# Editing a nanobody against an SRPBCC domain protein

Target, an SRPBCC domain-containing protein from Paenibacillaceae: MDVGQQYITSEGVSGEIRVVNQYQNIRLTWKNENWVKSSTLQIRTISNGSDKTTLSFHQENLPDINVREEMKMRWEETLNSLRTFI

Starting nanobody: QVQLVQSGGGLVQAGGSLRLSCAASVRISSFHFLGWYRQAPGKQRELVADILFELLEIYADSGKGRFTISRDNAKNTVYLQMNRLKPEDTAVYYCHAASLGRRDYEAWGQGTQVTVSS

The site spans target strands, helices and neighbouring loops. All structures and outcomes here are computed rather than measured, with each effect judged by how a predicted interface scores.

Numbering runs sequentially along each chain, without an antibody scheme. Edited positions always belong to the binder. Each mutant is compared with the parent sequence, meaning the best design so far.

## 1. Positions 53 and 103

What follows from F to W at position 53 in CDR2 and R to V at position 103 in CDR3? The starting nanobody has no reliable placement on the target, so neither residue has known contacts.

The mutant scores below the parent sequence and is dropped. Its placement is also uncertain, leaving no contacts to explain the result.

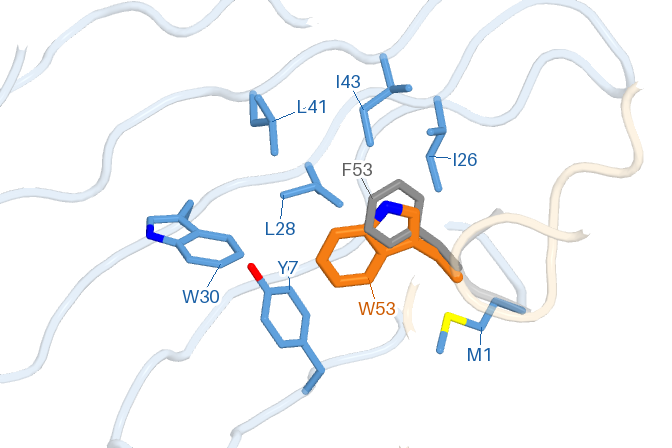
F to W at position 53 near target Y7, I26 and W30, with the old binder laid onto the new pose (old side chain gray, new orange, target blue). Each close-up shows one of several predicted models, with close polar atoms joined by dashes; the discussion ignores those that don't recur across predictions.

## 2. Positions 100 and 106

How does CDR3 respond to L to Y at position 100 and E to Q at position 106? Neither old residue has an established partner.

Computed binding goes down. Adding a ring and removing a charge yields no dependable pose, so the cause is unknown.

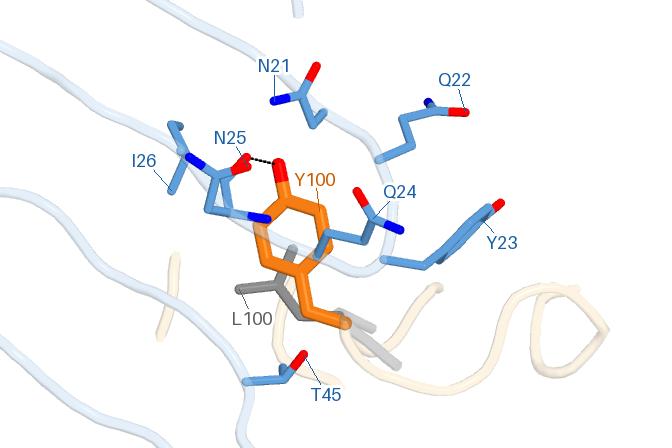
L to Y at position 100, with target Y23, Q24, N25 and I26.

## 3. Position 32

What does H to Y at position 32 do in CDR1, where the histidine has no known contacts?

This mutant is less likely to bind, by the model. The larger ring leaves the docking unresolved, and the edit is discarded.

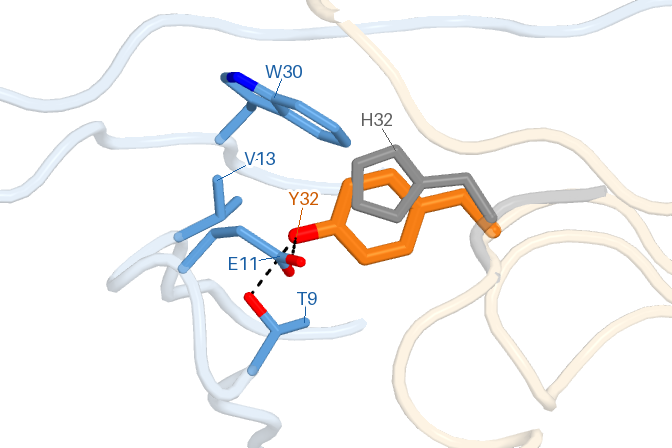
H to Y at position 32 near target T9, E11 and W30, with the old binder laid onto the new pose.

## 4. Positions 53 and 100

What about F to L at position 53 with L to G at position 100, two residues still without defined partners?

The modelled interaction gets weaker. Both edits remove hydrophobic surface, but with no trustworthy pose that explanation cannot be checked.

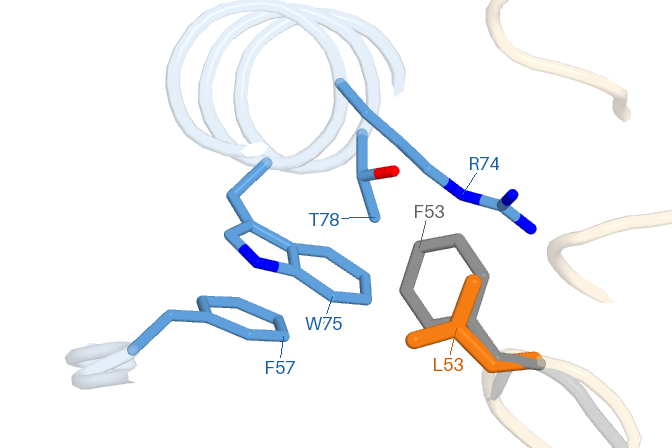
F to L at position 53 near target F57, W75 and T78, with the old binder laid onto the new pose.

## 5. Position 56

How does L to I at position 56 fare, swapping a CDR2 residue with no known contacts for its isomer?

Computed binding goes up, and the edit is kept. The nanobody now has a credible pose, with I56 against target Y7 and W30. These aromatic strand residues suit a nonpolar partner. Leucine is nonpolar too, so side-chain shape presumably makes the difference.

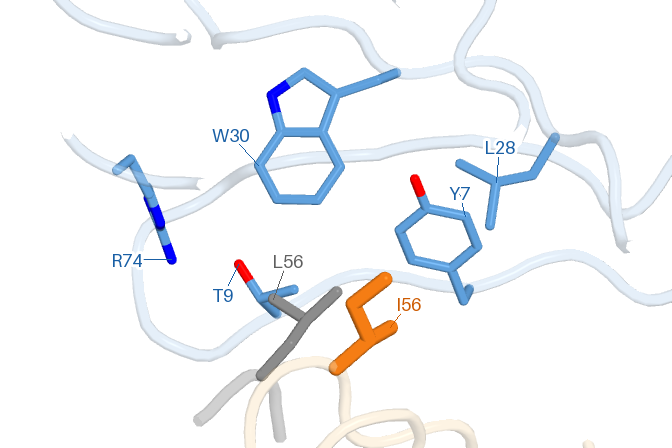
L to I at position 56, with target Y7, L28 and W30.

## 6. Position 30

What comes of S to G at position 30, where the CDR1 serine grazes target F85 and I86?

The mutant scores about level with the parent sequence, which stays in place. Glycine only brushes target L82, suggesting that one marginal contact has replaced another.

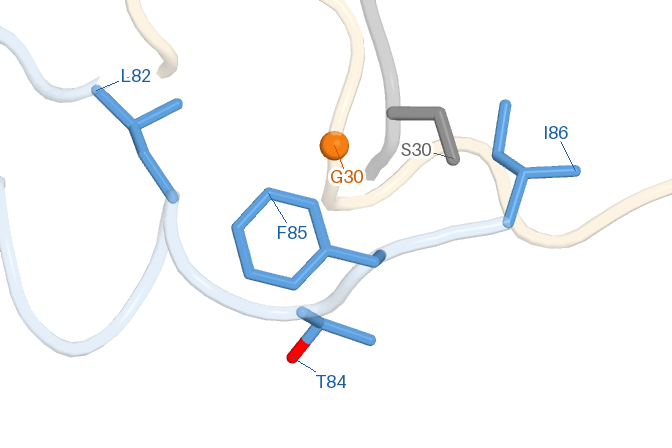
S to G at position 30, with target L82, F85 and I86.

## 7. Positions 27 and 29

What is the effect of R to M at position 27 and S to H at position 29 in CDR1? The arginine has no lasting contact, and the serine skims target L82.

Computed binding is essentially unchanged, and neither edit is kept. Both new residues rest on target F85, and binder L55 meets target T78. Extra contacts evidently do not guarantee a better prediction.

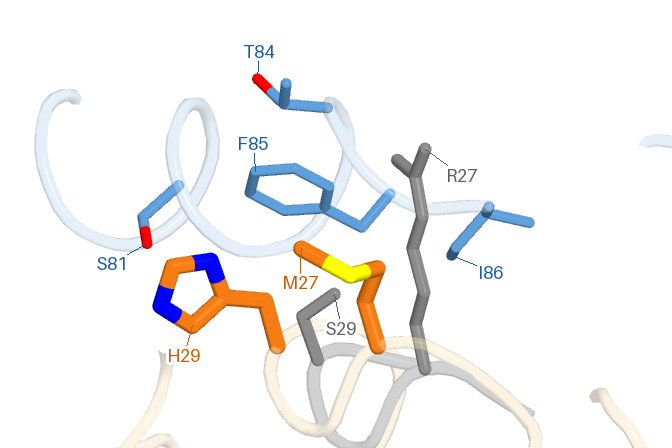
R to M at position 27 and S to H at position 29, with target S81, T84 and F85.

## 8. Positions 52 and 100

What happens with L to W at position 52 in CDR2 and L to F at position 100? Binder L52 touches target M1, while binder L100 lies against target Y23, Q24, N25, I43, T45 and L55.

The modelled interaction gets stronger, and both edits carry forward. W52 keeps target M1 and adds I17 and I26. F100 also reaches target I26, and its backbone hydrogen-bonds to target T53. Binder E57 gains a backbone pairing with target I8, although framework contacts with target M1 and Q5 disappear. The larger rings probably cover the hydrophobic strand surface better, but their shares cannot be separated.

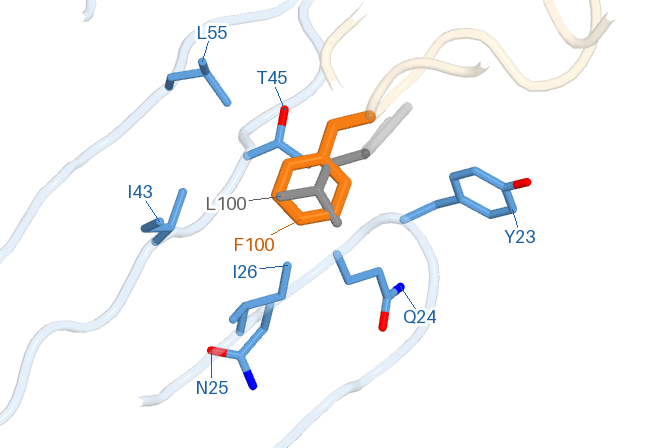
L to F at position 100, with target Y23, Q24, N25, I26 and T45.

## 9. Positions 53 and 54

How do F to V at position 53 and E to Y at position 54 fare in CDR2? Binder F53 sits among target I26, I43, L55, F57 and L82, and binder E54 hydrogen-bonds to target S81.

The mutant scores below the parent sequence. The pose shifts, leaving V53 against target F57 and T78, and Y54 against target F85. Valine is probably too small to bridge the strands and helix, though the lost hydrogen bond may also matter.

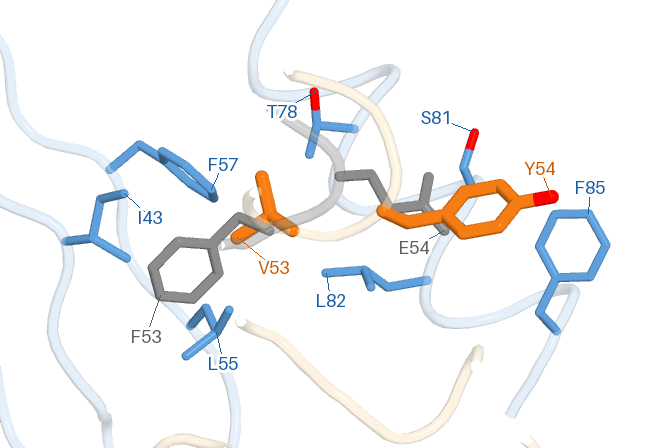
F to V at position 53 and E to Y at position 54, with target F57, T78, S81 and F85.

## 10. Positions 100 and 102

What results from F to T at position 100 and R to K at position 102? Binder F100 covers target Y23 through I26 and T45, while binder R102 leans on target D51.

Binding becomes less likely, by the model. T100 hydrogen-bonds to target T45 and still touches Y23, but gives up Q24 through I26. K102 retains the charge and the contact with target D51, so the missing ring is the likelier cause.

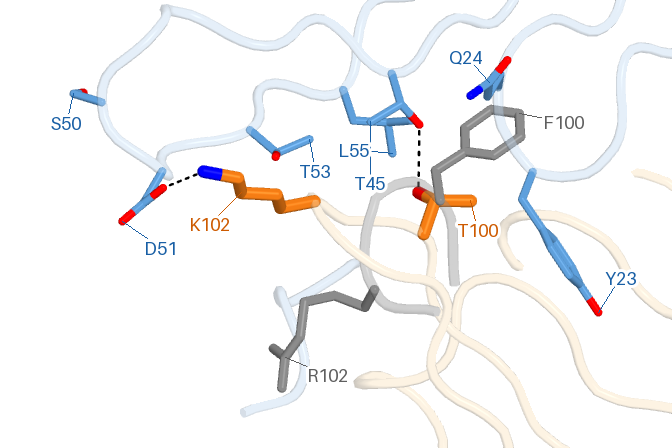
F to T at position 100 and R to K at position 102, with target Y23, T45, D51 and T53.

## 11. Positions 57 and 59

What do E to W at position 57 and Y to Q at position 59 bring to CDR2? Binder E57 pairs backbones with target I8, and binder Y59 makes a backbone hydrogen bond to target Q5.

Computed binding goes down sharply. Both bonds vanish, and the new residues only skim target Y7 through S10. Binder L55 and I56 lose packing too. Although the bonds involve backbone, these side-chain edits apparently disturb the loop's alignment with the target strand.

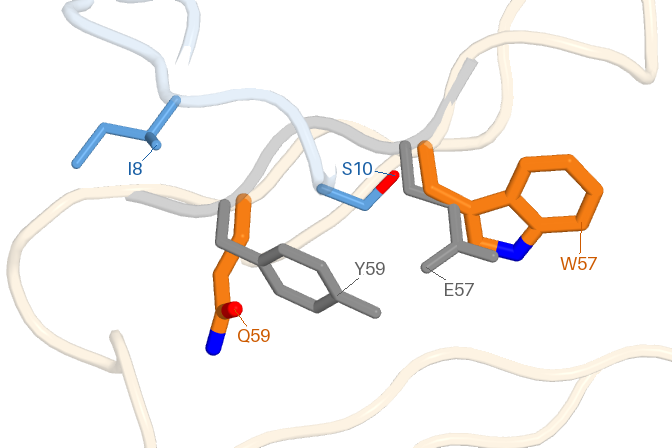
E to W at position 57 and Y to Q at position 59 near target I8 and S10, with the old binder laid onto the new pose.

## 12. Positions 30 and 31

How does CDR1 take S to T at position 30 and F to L at position 31? The serine lightly touches target I86, and the phenylalanine grazes target L82.

The mutant scores above the parent sequence and replaces it. T30 settles against target I86, while L31 has no persistent contact. Elsewhere, binder I58 reaches target I17, and binder E106 hydrogen-bonds to target Y23. Threonine's extra methyl may help, but so might the loop's adjustment to leucine.

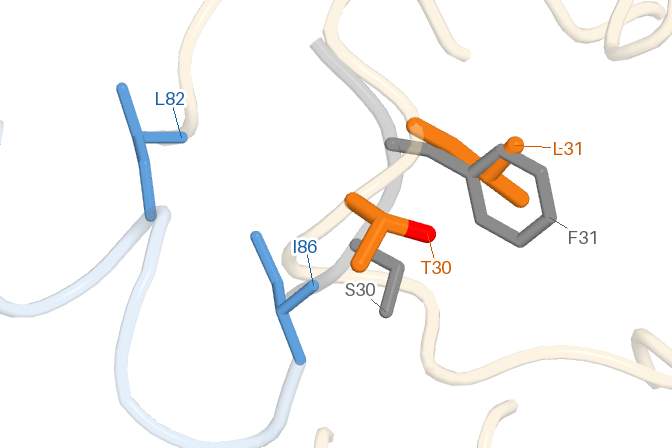
S to T at position 30 and F to L at position 31, with target L82 and I86.

## 13. Positions 56 and 99

What follows from I to F at position 56 and S to V at position 99 in CDR3? Binder I56 now contacts target Y7 and L28, and binder S99 brushes target Y23.

The model finds this mutant more likely to bind, so both edits stay. F56 holds target Y7 and L28 and extends to W30, L41 and I43, while V99 makes no stable contact. The ring plausibly fills this hydrophobic pocket better than isoleucine or leucine, though valine could contribute indirectly. The gain comes despite binder E106 losing its hydrogen bond and binder R27 approaching the like-charged target R83.

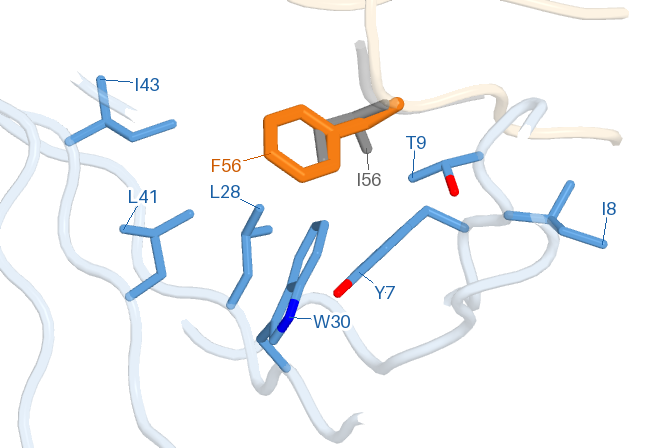
I to F at position 56, with target Y7, L28, W30, L41 and I43.

## 14. Positions 55 and 106

What is the effect of L to V at position 55 in CDR2 and E to D at position 106? Binder L55 rests on target T9 and W75, and binder E106 has no regular partner.

The modelled interaction weakens. In a shifted pose, V55 only grazes target T78, and D106 skims target Y23. Valine may be too short to span the gap between strand and helix.

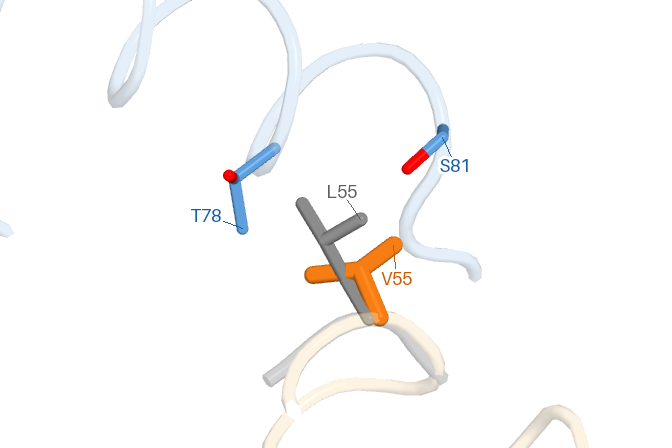
L to V at position 55 near target T78 and S81, with the old binder laid onto the new pose.

## 15. Positions 29 and 32

What about S to N at position 29 and H to V at position 32? Binder S29 brushes target S81 through R83, while binder H32 lies against target L55 and T84.

This mutant scores far below the parent sequence. The pose moves, N29 finds no lasting partner, and V32 hardly reaches target I86. Histidine may offer a fit that neither valine nor the earlier tyrosine matches, but the asparagine could share responsibility.

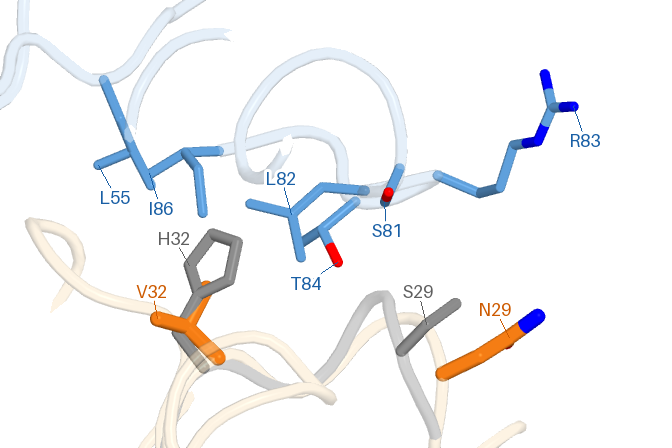
S to N at position 29 and H to V at position 32, with target L55, R83, T84 and I86.

## 16. Positions 52 and 100

How do W to L at position 52 and F to D at position 100 fare? Binder W52 covers target M1, I17, V20 and I26. Binder F100 spreads over target Q22, Q24 through I26, I43 through T45, and L55.

Computed binding falls, and the nanobody docks differently. L52 makes only glancing contacts. D100 forms a salt bridge with target R74 and hydrogen bonds to T78 and S81, but sits near the like-charged E77. These polar contacts apparently cannot replace the packing of both rings.

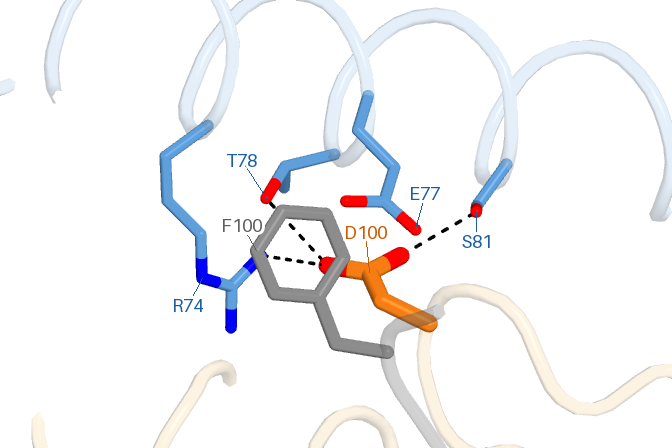
F to D at position 100 near target R74, E77, T78 and S81, with the old binder laid onto the new pose.

## 17. Positions 100 and 101

What comes of F to S at position 100 and G to Y at position 101? Binder F100 covers the patch around target I26, and its CDR3 neighbour G101 pairs backbones with target Q22.

The mutant is much less likely to bind, by the model, and has no reliable pose. Serine removes the ring, while tyrosine may forbid a backbone shape that glycine allows. Either could be responsible.

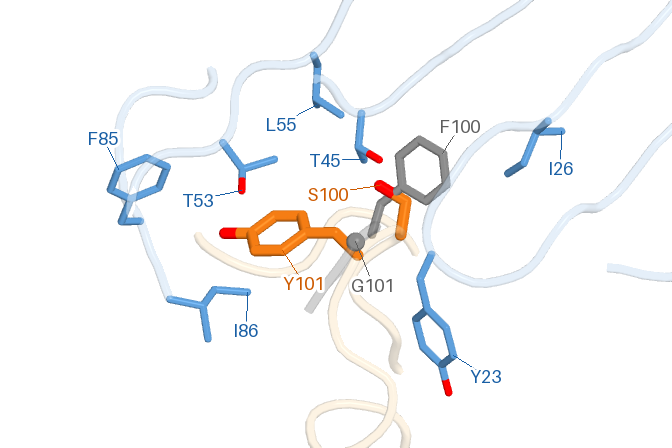
F to S at position 100 and G to Y at position 101, with target Y23, I26, T45 and F85.

## 18. Positions 53 and 102

What happens with F to Y at position 53 and R to W at position 102? Binder F53 occupies the pocket around target F57 and L82, while binder R102 lightly touches target Y23, D51 and T53.

The modelled interaction gets far weaker, and the placement becomes uncertain. A hydroxyl may be costly in so nonpolar a pocket, but the bulky tryptophan could also disrupt CDR3.

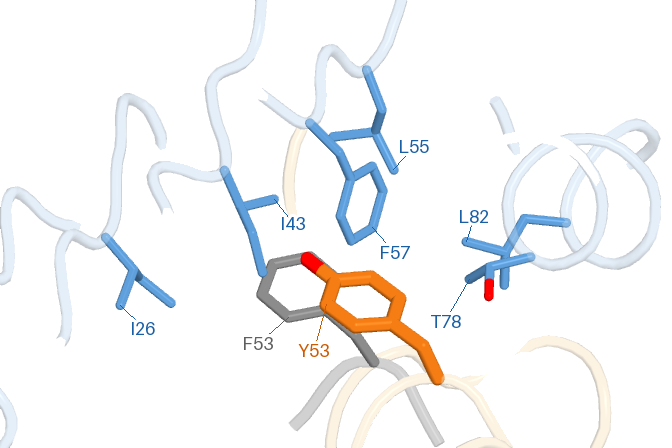
F to Y at position 53, with target I26, I43, L55, F57 and L82.

## The resulting design

Mutant 13 is the best overall, scoring far above the start with a confidently predicted interface. It carries T30, L31, W52, F56, V99 and F100.

Final sequence: QVQLVQSGGGLVQAGGSLRLSCAASVRISTLHFLGWYRQAPGKQRELVADIWFELFEIYADSGKGRFTISRDNAKNTVYLQMNRLKPEDTAVYYCHAAVFGRRDYEAWGQGTQVTVSS

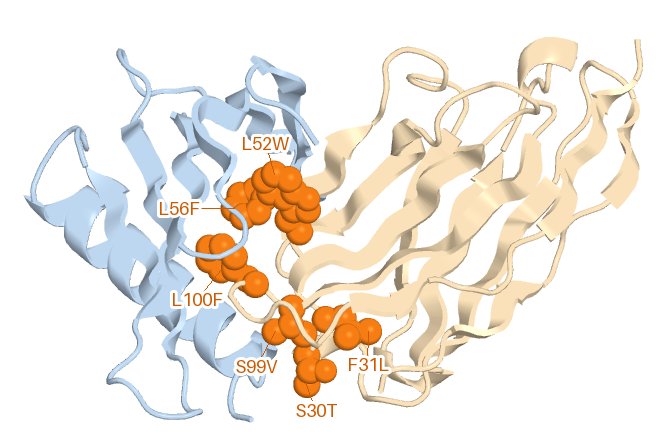
The whole final complex, with the target pale blue, the binder pale orange and side chains that differ from the start as orange spheres.

## What this target wants

The predictions favor aromatic side chains on the target's hydrophobic strand surface: binder W52 by target I17 and I26, binder F53 between target F57 and L82, binder F56 among target Y7, L28 and W30, and binder F100 across target Q24 through I26 and T45. Most edits came in pairs, so individual preferences remain inferences.

Around this core, the predictions favor keeping the reach of binder L55, the ring of binder H32 and the hydrogen bond from binder E54 to target S81. They also favor preserving the backbone pairings of binder E57 with target I8 and binder G101 with target Q22.

The changes to avoid, by the model, are shrinking the core residues, making them polar and disturbing those backbone pairings. Ring identity seems to matter too, since mutants with tyrosine or tryptophan at position 53, or tyrosine at position 100, also score lower.